# Fitting a nanobody to a helical face of a GSKIP domain protein

The target, a GSKIP domain-containing protein from Pichia, offered a mostly helical surface on which aromatic and aliphatic side chains lay among charged and polar ones. Such a site poses a problem of water: a binder gains by covering nonpolar groups, but pays for any polar group it buries without supplying a partner. All structures and binding effects described here were predicted by computation, not observed in experiments.

Target sequence: MSEVFCLKEYQFIVDNYTKLKYLEPLITKIELVKSDHSSSHLKVTWIEQVSERVFVDHEGWYVNPSEKYPTFEALAMKRSGGYHVKWGEALTERLNELDQLESD

Starting nanobody: QVQLVESGGGLVQAGGSLRLSCAASGRISGNGVMGWFRQAPGKEREFVAVVFIADGITDYAHSVKGRFTISRDNAKNTVYLQMNSLKPEDTAVYYCAVLEFSYSSDISPYWGQGTQVTVSS

A model of the two together, with the target as the first chain:
Amino acid sequence: MSEVFCLKEYQFIVDNYTKLKYLEPLITKIELVKSDHSSSHLKVTWIEQVSERVFVDHEGWYVNPSEKYPTFEALAMKRSGGYHVKWGEALTERLNELDQLESD
Amino acid sequence: QVQLVESGGGLVQAGGSLRLSCAASGRISGNGVMGWFRQAPGKEREFVAVVFIADGITDYAHSVKGRFTISRDNAKNTVYLQMNSLKPEDTAVYYCAVLEFSYSSDISPYWGQGTQVTVSS
């Protein structure tokens, strides 16, 4: 139950950052790591070229289990200054695309 | 579902200050941000400032860092933008927004009607 839920959450994040163009520049690399002995996790390489293991559970997203965030985006902004700086620009670009599609 | 009402816009001299308010009504997802975007005549809408609903982390456009401060009253679902040291280039319609994120991280935006800010030299 909880392992299946976590895998679905991880896969959604991987899909978003590999399939949505406006998110691709925010993170260098992201992959789901499945493990037989320990909890599965995301291996995230931030744009600073630092890799971390990222987990999710019912309380949130974390690198350090004593500091959990309600969204992956909130965690990413804390862990990567480069993600933080670029996030607003990516958001604006997507919102302007949506406006153009609807008004077209 | 979500309705947003901005207030606090107006005409101000360069160097002056304004405080914008945005009251949100309806159900607001904890997975998202509230904030401000602005649009000057002939330009695309641009990011100004946001605050994460769940944990209060903030983010600002480079052009307003140090001059603008976003804050939120958790009890009232109201977000504020304190704008200090205003410049003529800050002249725009300022829109309050609630942006809800889905599991696909796509954005579901809700916009206010906008409030005019005009900064005279």

Residues are numbered sequentially along each chain, not by an antibody scheme. The starting nanobody had no reliable predicted binding mode. Each mutant was built on the best design so far and compared with it.

## D59→L + L99→V + I107→L

The first mutant replaced an aspartate in CDR2 and exchanged two aliphatic residues in CDR3. With the starting complex unresolved, none of the old residues had assignable contacts.

Predicted affinity was higher, and all three changes were kept. The nanobody now had a defined position, with L59 against target M77, H84 and W87, V99 against target L95, and L107 against target L91, R94, L95 and L98. Leucine plausibly suited the largely nonpolar surroundings of position 59 better than a carboxylate, although the credit could not be divided among the changes.

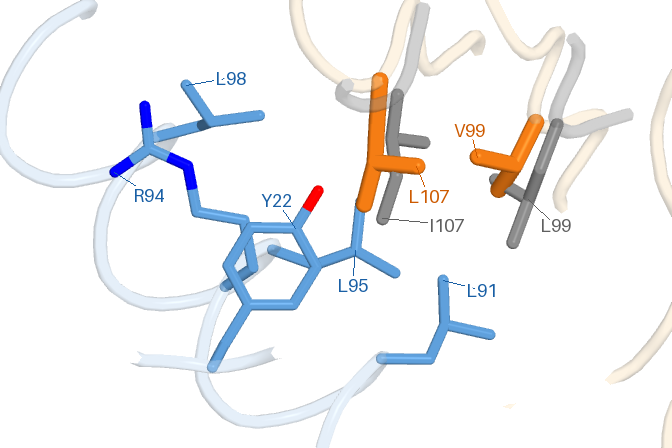
Binder changes I107→L and L99→V near target Y22, L91, R94, L95 and L98, with old side chains in gray, new ones in orange and target residues in blue. Each close-up shows one of several predicted models, with close polar atoms joined by dashes; some don't hold up in repeat predictions, and the text doesn't count them.

## A54→S + F101→R + L107→D

In CDR2, A54 had made no consistent contact. In CDR3, F101 had rested on target W87, and L107 on the leucine-rich patch around target L95.

The combination was predicted to destabilize the complex severely and was dropped. No credible binding mode remained. Two hydrophobic contact residues had become charged, and the cost of burying those charges was the likeliest cause.

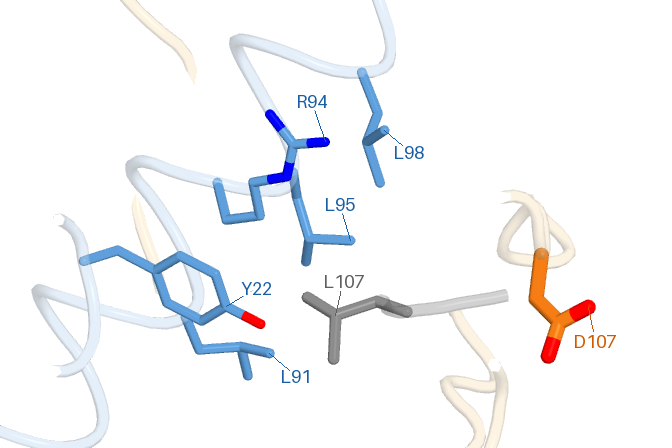
L107→D laid onto the earlier design's pose, near target Y22, L91, R94, L95 and L98.

## D55→T + Y103→R

D55 of CDR2 had lain against target P70, and Y103 of CDR3 against target F12.

This pair raised predicted affinity and was carried forward. T55 stayed on target P70, while R103 kept the contact with target F12 and added a salt bridge to target E9. A backbone hydrogen bond between binder F47 and target T92 was lost. Arginine probably fitted because its long chain could lie along an aromatic ring while its tip reached an acid; removing the charge beside the target's proline may also have helped.

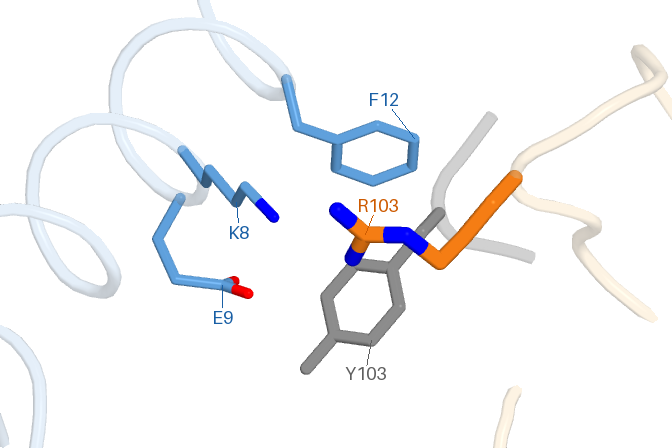
Y103→R with target K8, E9 and F12.

## S102→W

S102 in CDR3 had only grazed target F12.

Predicted affinity was essentially unchanged, and serine was retained. The tryptophan found no lasting contact, so its large ring presumably pointed away from the target and buried nothing useful.

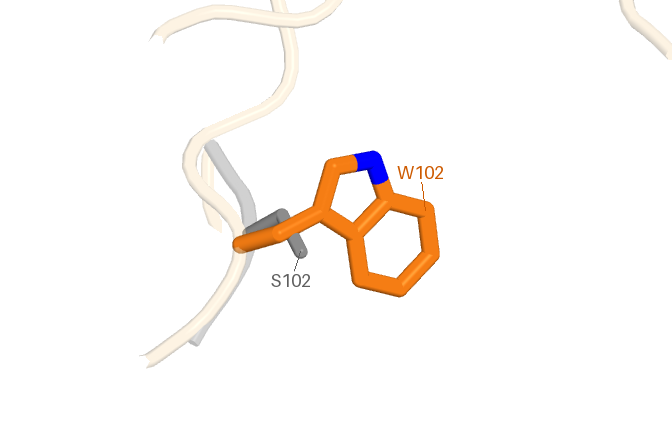
S102→W, with no target residue near enough to be drawn.

## V50→W + F52→L + D106→E

In CDR2, V50 had brushed target W87, and F52 had packed against target E73, M77 and W87. D106 in CDR3 had leaned on target R94 and formed a salt bridge with it.

The mutant had lower predicted affinity and was set aside. W50 reached target L91 and L95, and binder T58 gained a backbone hydrogen bond to target H84. However, L52 touched only target A74 and M77, E106 lost the salt bridge, and binder L59 came off target M77 and W87. The new packing apparently did not make up for these losses, particularly around the target's tryptophan.

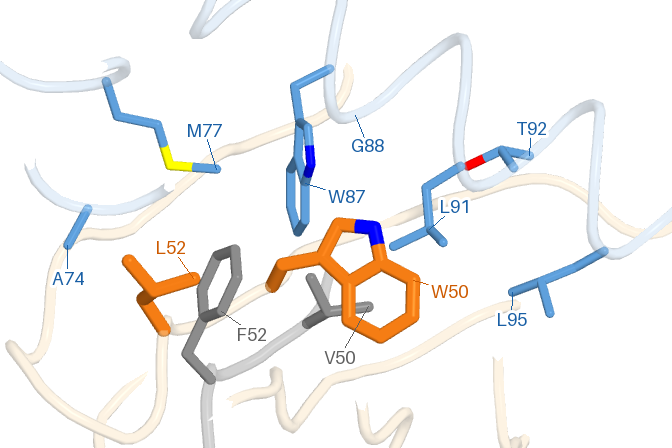
F52→L and V50→W among target A74, M77, W87, L91 and L95.

## A54→I

This mutant altered only A54, the small CDR2 residue that had no regular partner on the target.

The change was predicted to stabilize the complex and was adopted. I54 packed against target T71. The longer, branched side chain probably bridged a gap that alanine could not, covering part of a target loop without adding a polar group.

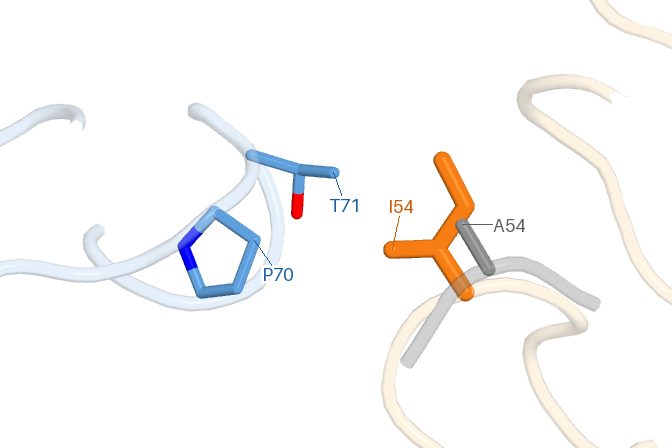
A54→I beside target P70 and T71.

## I57→W + S105→G + D106→G

I57 in CDR2 had contacted target A74. In CDR3, S105 had no stable contact, while D106 held its salt bridge to target R94.

Predicted affinity rose, and this became the best design so far. W57 spread across target Y69, A74 and K78. G105 made a backbone hydrogen bond to target Y22, and G106 had no persistent contact. Elsewhere, binder I54 gained target P70, binder F101 gained target L91, and binder R103 formed a backbone hydrogen bond to target N16. Binder F52 lost target E73, and binder L59 lost target M77.

The broad indole likely covered more surface, and the glycines may have let CDR3 settle closer, but their effects could not be separated. In this combination, the salt bridge to target R94 was dispensable.

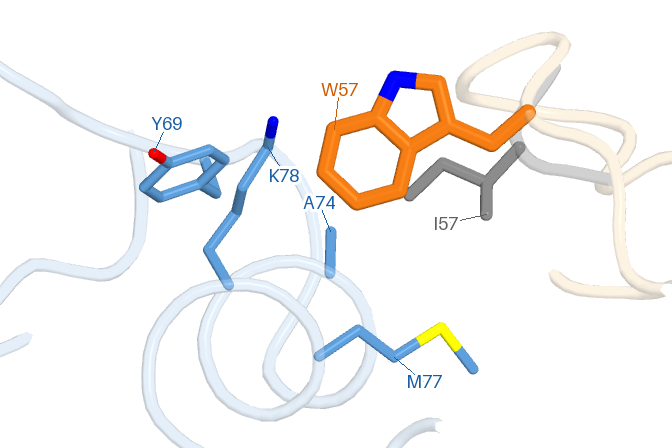
I57→W with target Y69, A74, M77 and K78.

## V99→Y + S104→N

Both changes were in CDR3, where V99 had packed on target L95 and S104 had lightly touched target F12, N16 and L20.

Predicted affinity fell sharply, the complex could no longer be placed with confidence, and neither change was kept. A tyrosine may have been too bulky for the space valine occupied, though this mutant alone could not clear the asparagine.

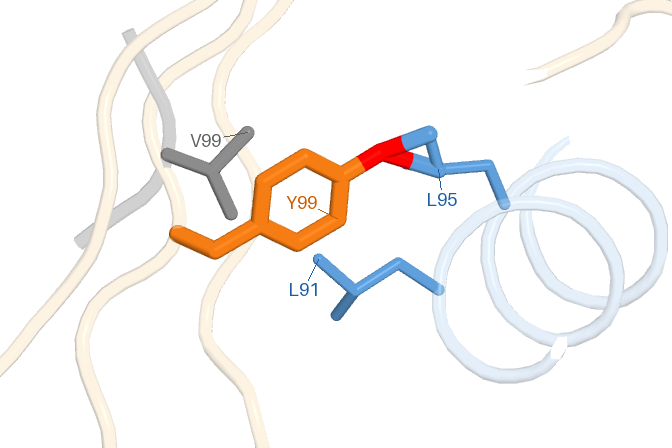
V99→Y near target L91 and L95.

## F101→Y

F101 of CDR3 had lain against target W87 and L91. The change added just a hydroxyl to its ring.

That was predicted to destabilize the complex, so phenylalanine stayed. Y101 still met target W87 but no longer packed on target L91. The hydroxyl probably lacked a partner and displaced the ring, consistent with a position that preferred a wholly nonpolar side chain.

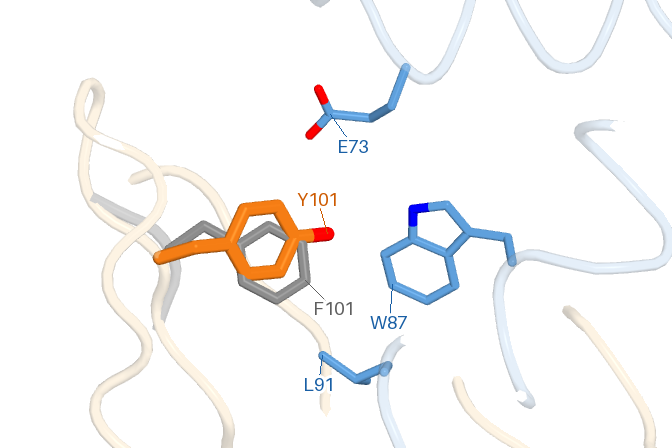
F101→Y with target E73, W87 and L91.

## V33→A + F52→V + T55→V

V33 in CDR1 had touched target W87. In CDR2, F52 had covered target M77 and W87, and T55 had rested on target P70.

The result was a large drop in predicted affinity, with no dependable binding mode, and the mutant was discarded. Shrinking two side chains around target W87 probably left a hollow at the center of the interface. The part played by the similarly sized valine at 55 was unknown.

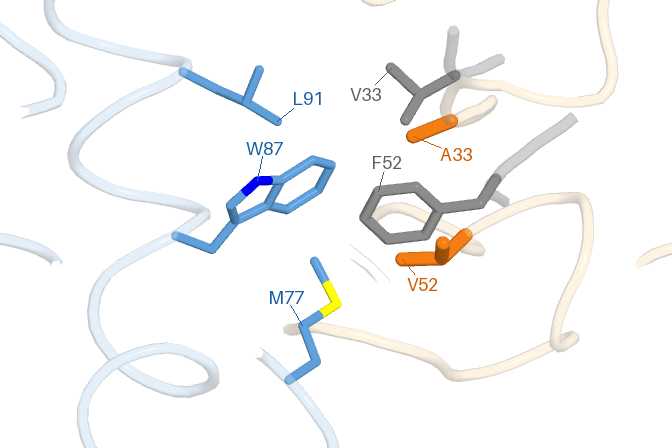
F52→V and V33→A near target M77, W87 and L91.

## R103→Y

This change restored the original tyrosine in CDR3. R103 had provided a salt bridge to target E9, packing on target F12 and a backbone hydrogen bond to target N16.

Predicted affinity was lower, and arginine was retained. Y103 preserved the contacts with target F12 and N16, and both packed against and hydrogen-bonded to target E9, but binder F101 lost target L91. A neutral hydrogen bond seemed a poorer answer to the glutamate than a positive charge, which supported a role for arginine in the earlier gain from D55→T + Y103→R.

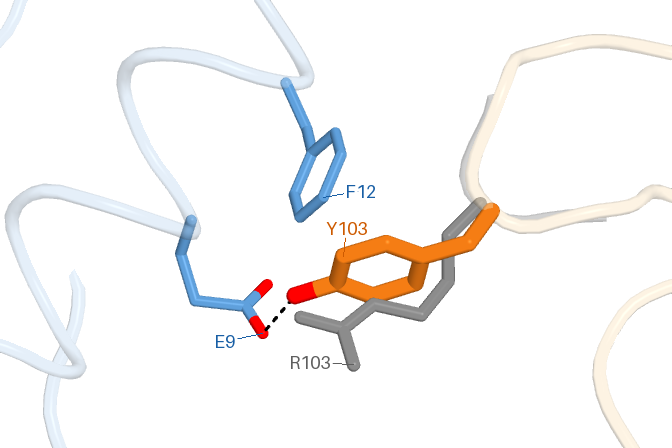
R103→Y beside target E9 and F12.

## L59→P

L59 in CDR2 had packed against target H84 and W87.

Proline was predicted to destabilize the complex greatly and was rejected. It kept target W87 but lost target H84; binder V50 gained packing on target W87, and binder N31 lost its hydrogen bond to target E73. These shifts hardly explained so large an effect. Proline, which constrains the backbone and lacks an amide hydrogen, may also have distorted the strand leaving CDR2.

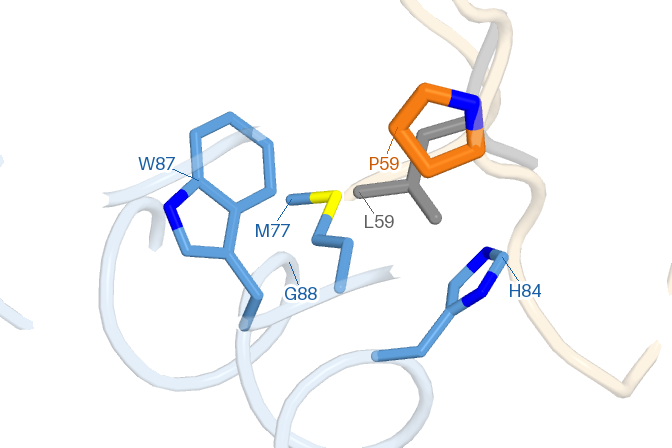
L59→P with target M77, H84, W87 and G88.

## V50→R + F52→A + L59→N

All three CDR2 residues had bordered target W87, V50 only marginally. F52 had also contacted target M77, and L59 target H84.

Predicted affinity was far lower, and the changes were abandoned. The nanobody had no convincing position on the target. Introducing a charge, removing a ring and substituting an amide for leucine presumably dismantled the nonpolar cover over the target's tryptophan.

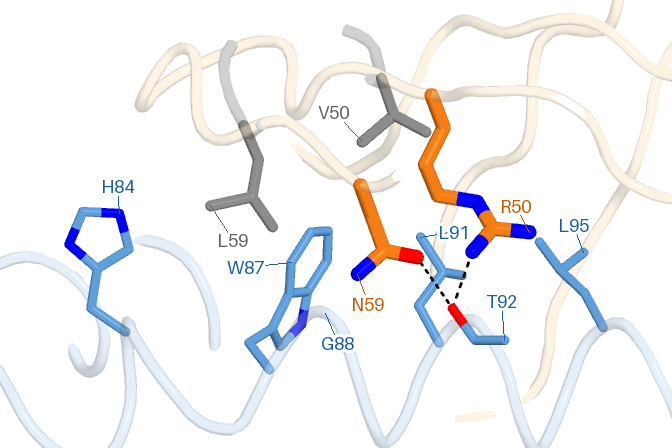
V50→R and L59→N near target H84, W87, G88, L91 and L95.

## F52→M + L59→V + G105→L

Binder F52 had packed on target M77 and W87, and binder L59 on target H84 and W87. G105 in CDR3 had made a backbone hydrogen bond to target Y22.

Together these changes were predicted to be strongly destabilizing, and none was kept. M52 retained only target M77, and V59 touched target M77 and W87. L105 packed on target F12, D15, N16 and L20 but gave up the bond to Y22. Binder F101 also lost target L91, and binder R103 its bond to target N16. The leucine's new contacts may have come at the price of displacing CDR3, while the CDR2 changes thinned the central packing.

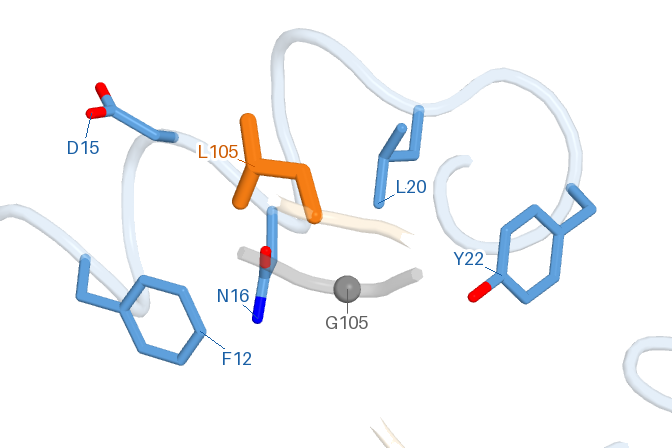
G105→L among target F12, D15, N16, L20 and Y22.

## R103→L + S104→I

In CDR3, R103 had engaged target E9, F12 and N16, while S104 had skimmed target F12, N16 and L20.

This mutant's predicted affinity was much lower, so both original residues stayed. L103 merely grazed target F12, and I104 made only glancing contact with target F12 and N16. The salt bridge and the bond to N16 disappeared, as did the contacts of binder F101 with target L91 and binder G105 with target Y22. This edge of the site appeared to need specific polar pairing more than extra hydrophobic surface.

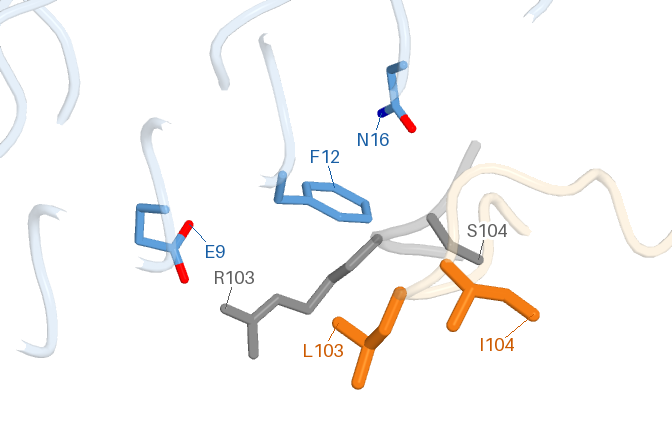
R103→L and S104→I with target E9, F12 and N16.

## S104→N

Here the asparagine was tested alone, replacing the CDR3 serine that lay loosely against target F12, N16 and L20.

Predicted affinity stayed about level, and the change was not adopted. N104 made the same light contacts. Its neutrality pointed to the tyrosine as the likely cause of the collapse seen with V99→Y + S104→N.

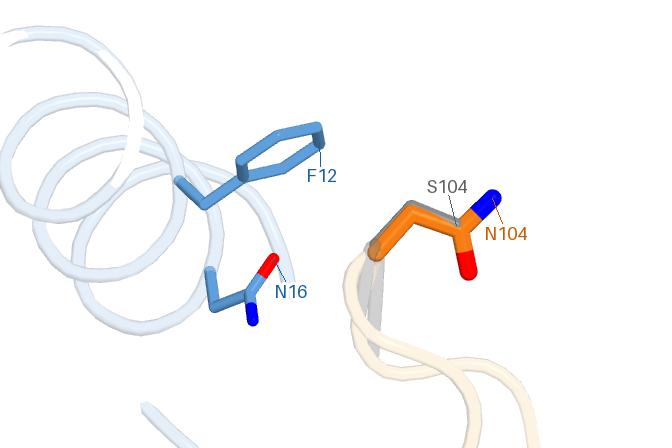
S104→N beside target F12 and N16.

## The best design and what the target favored

The best design overall came from I57→W + S105→G + D106→G and also carried A54→I, D55→T, D59→L, L99→V, Y103→R and I107→L. Its predicted affinity was far higher than that of the start, and its interface was modelled with confidence.

Final nanobody: QVQLVESGGGLVQAGGSLRLSCAASGRISGNGVMGWFRQAPGKEREFVAVVFIITGWTLYAHSVKGRFTISRDNAKNTVYLQMNSLKPEDTAVYYCAVVEFSRSGGLSPYWGQGTQVTVSS

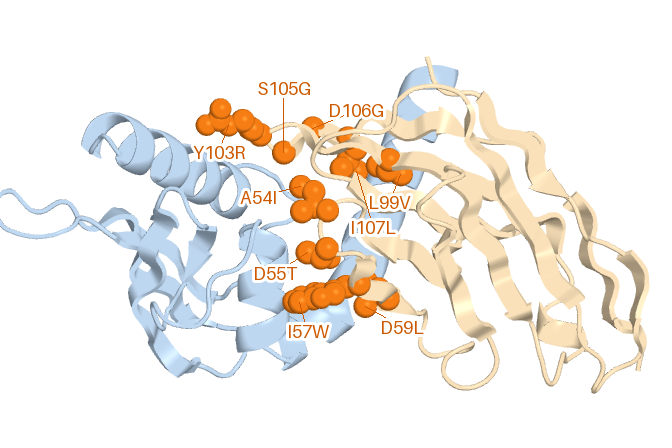
The whole final complex, with the target in pale blue, the binder in pale orange and side chains that differ from the start as orange spheres.

The predictions favored a nonpolar core around target W87, L91 and L95. Binder V33, F52, L59 and F101 surrounded the tryptophan, with phenylalanine preferred to tyrosine at 101 and leucine to proline at 59. Every mutant that replaced F52 fared worse, though always alongside other changes. Target L95 was covered by a compact V99, together with binder L107, P109 and framework F37 and W111. Nearby, framework E44 and R45 hydrogen-bonded to target N96, and R45 paired with target D99.

At the edges, the predictions favored hydrophobic reach from CDR2, with I54 on target P70 and T71 and W57 over target Y69, A74 and K78. In CDR3 they favored a positive R103 facing target E9, and a glycine-containing loop whose backbone could meet target N16 and Y22. Binder positions 102 and 104 accepted tryptophan and asparagine, respectively, without gain. The changes to avoid, on these predictions, were charges or polar groups in the core, smaller side chains around target W87, a bulky ring at binder 99, proline at binder 59, and loss of the positive charge at binder 103.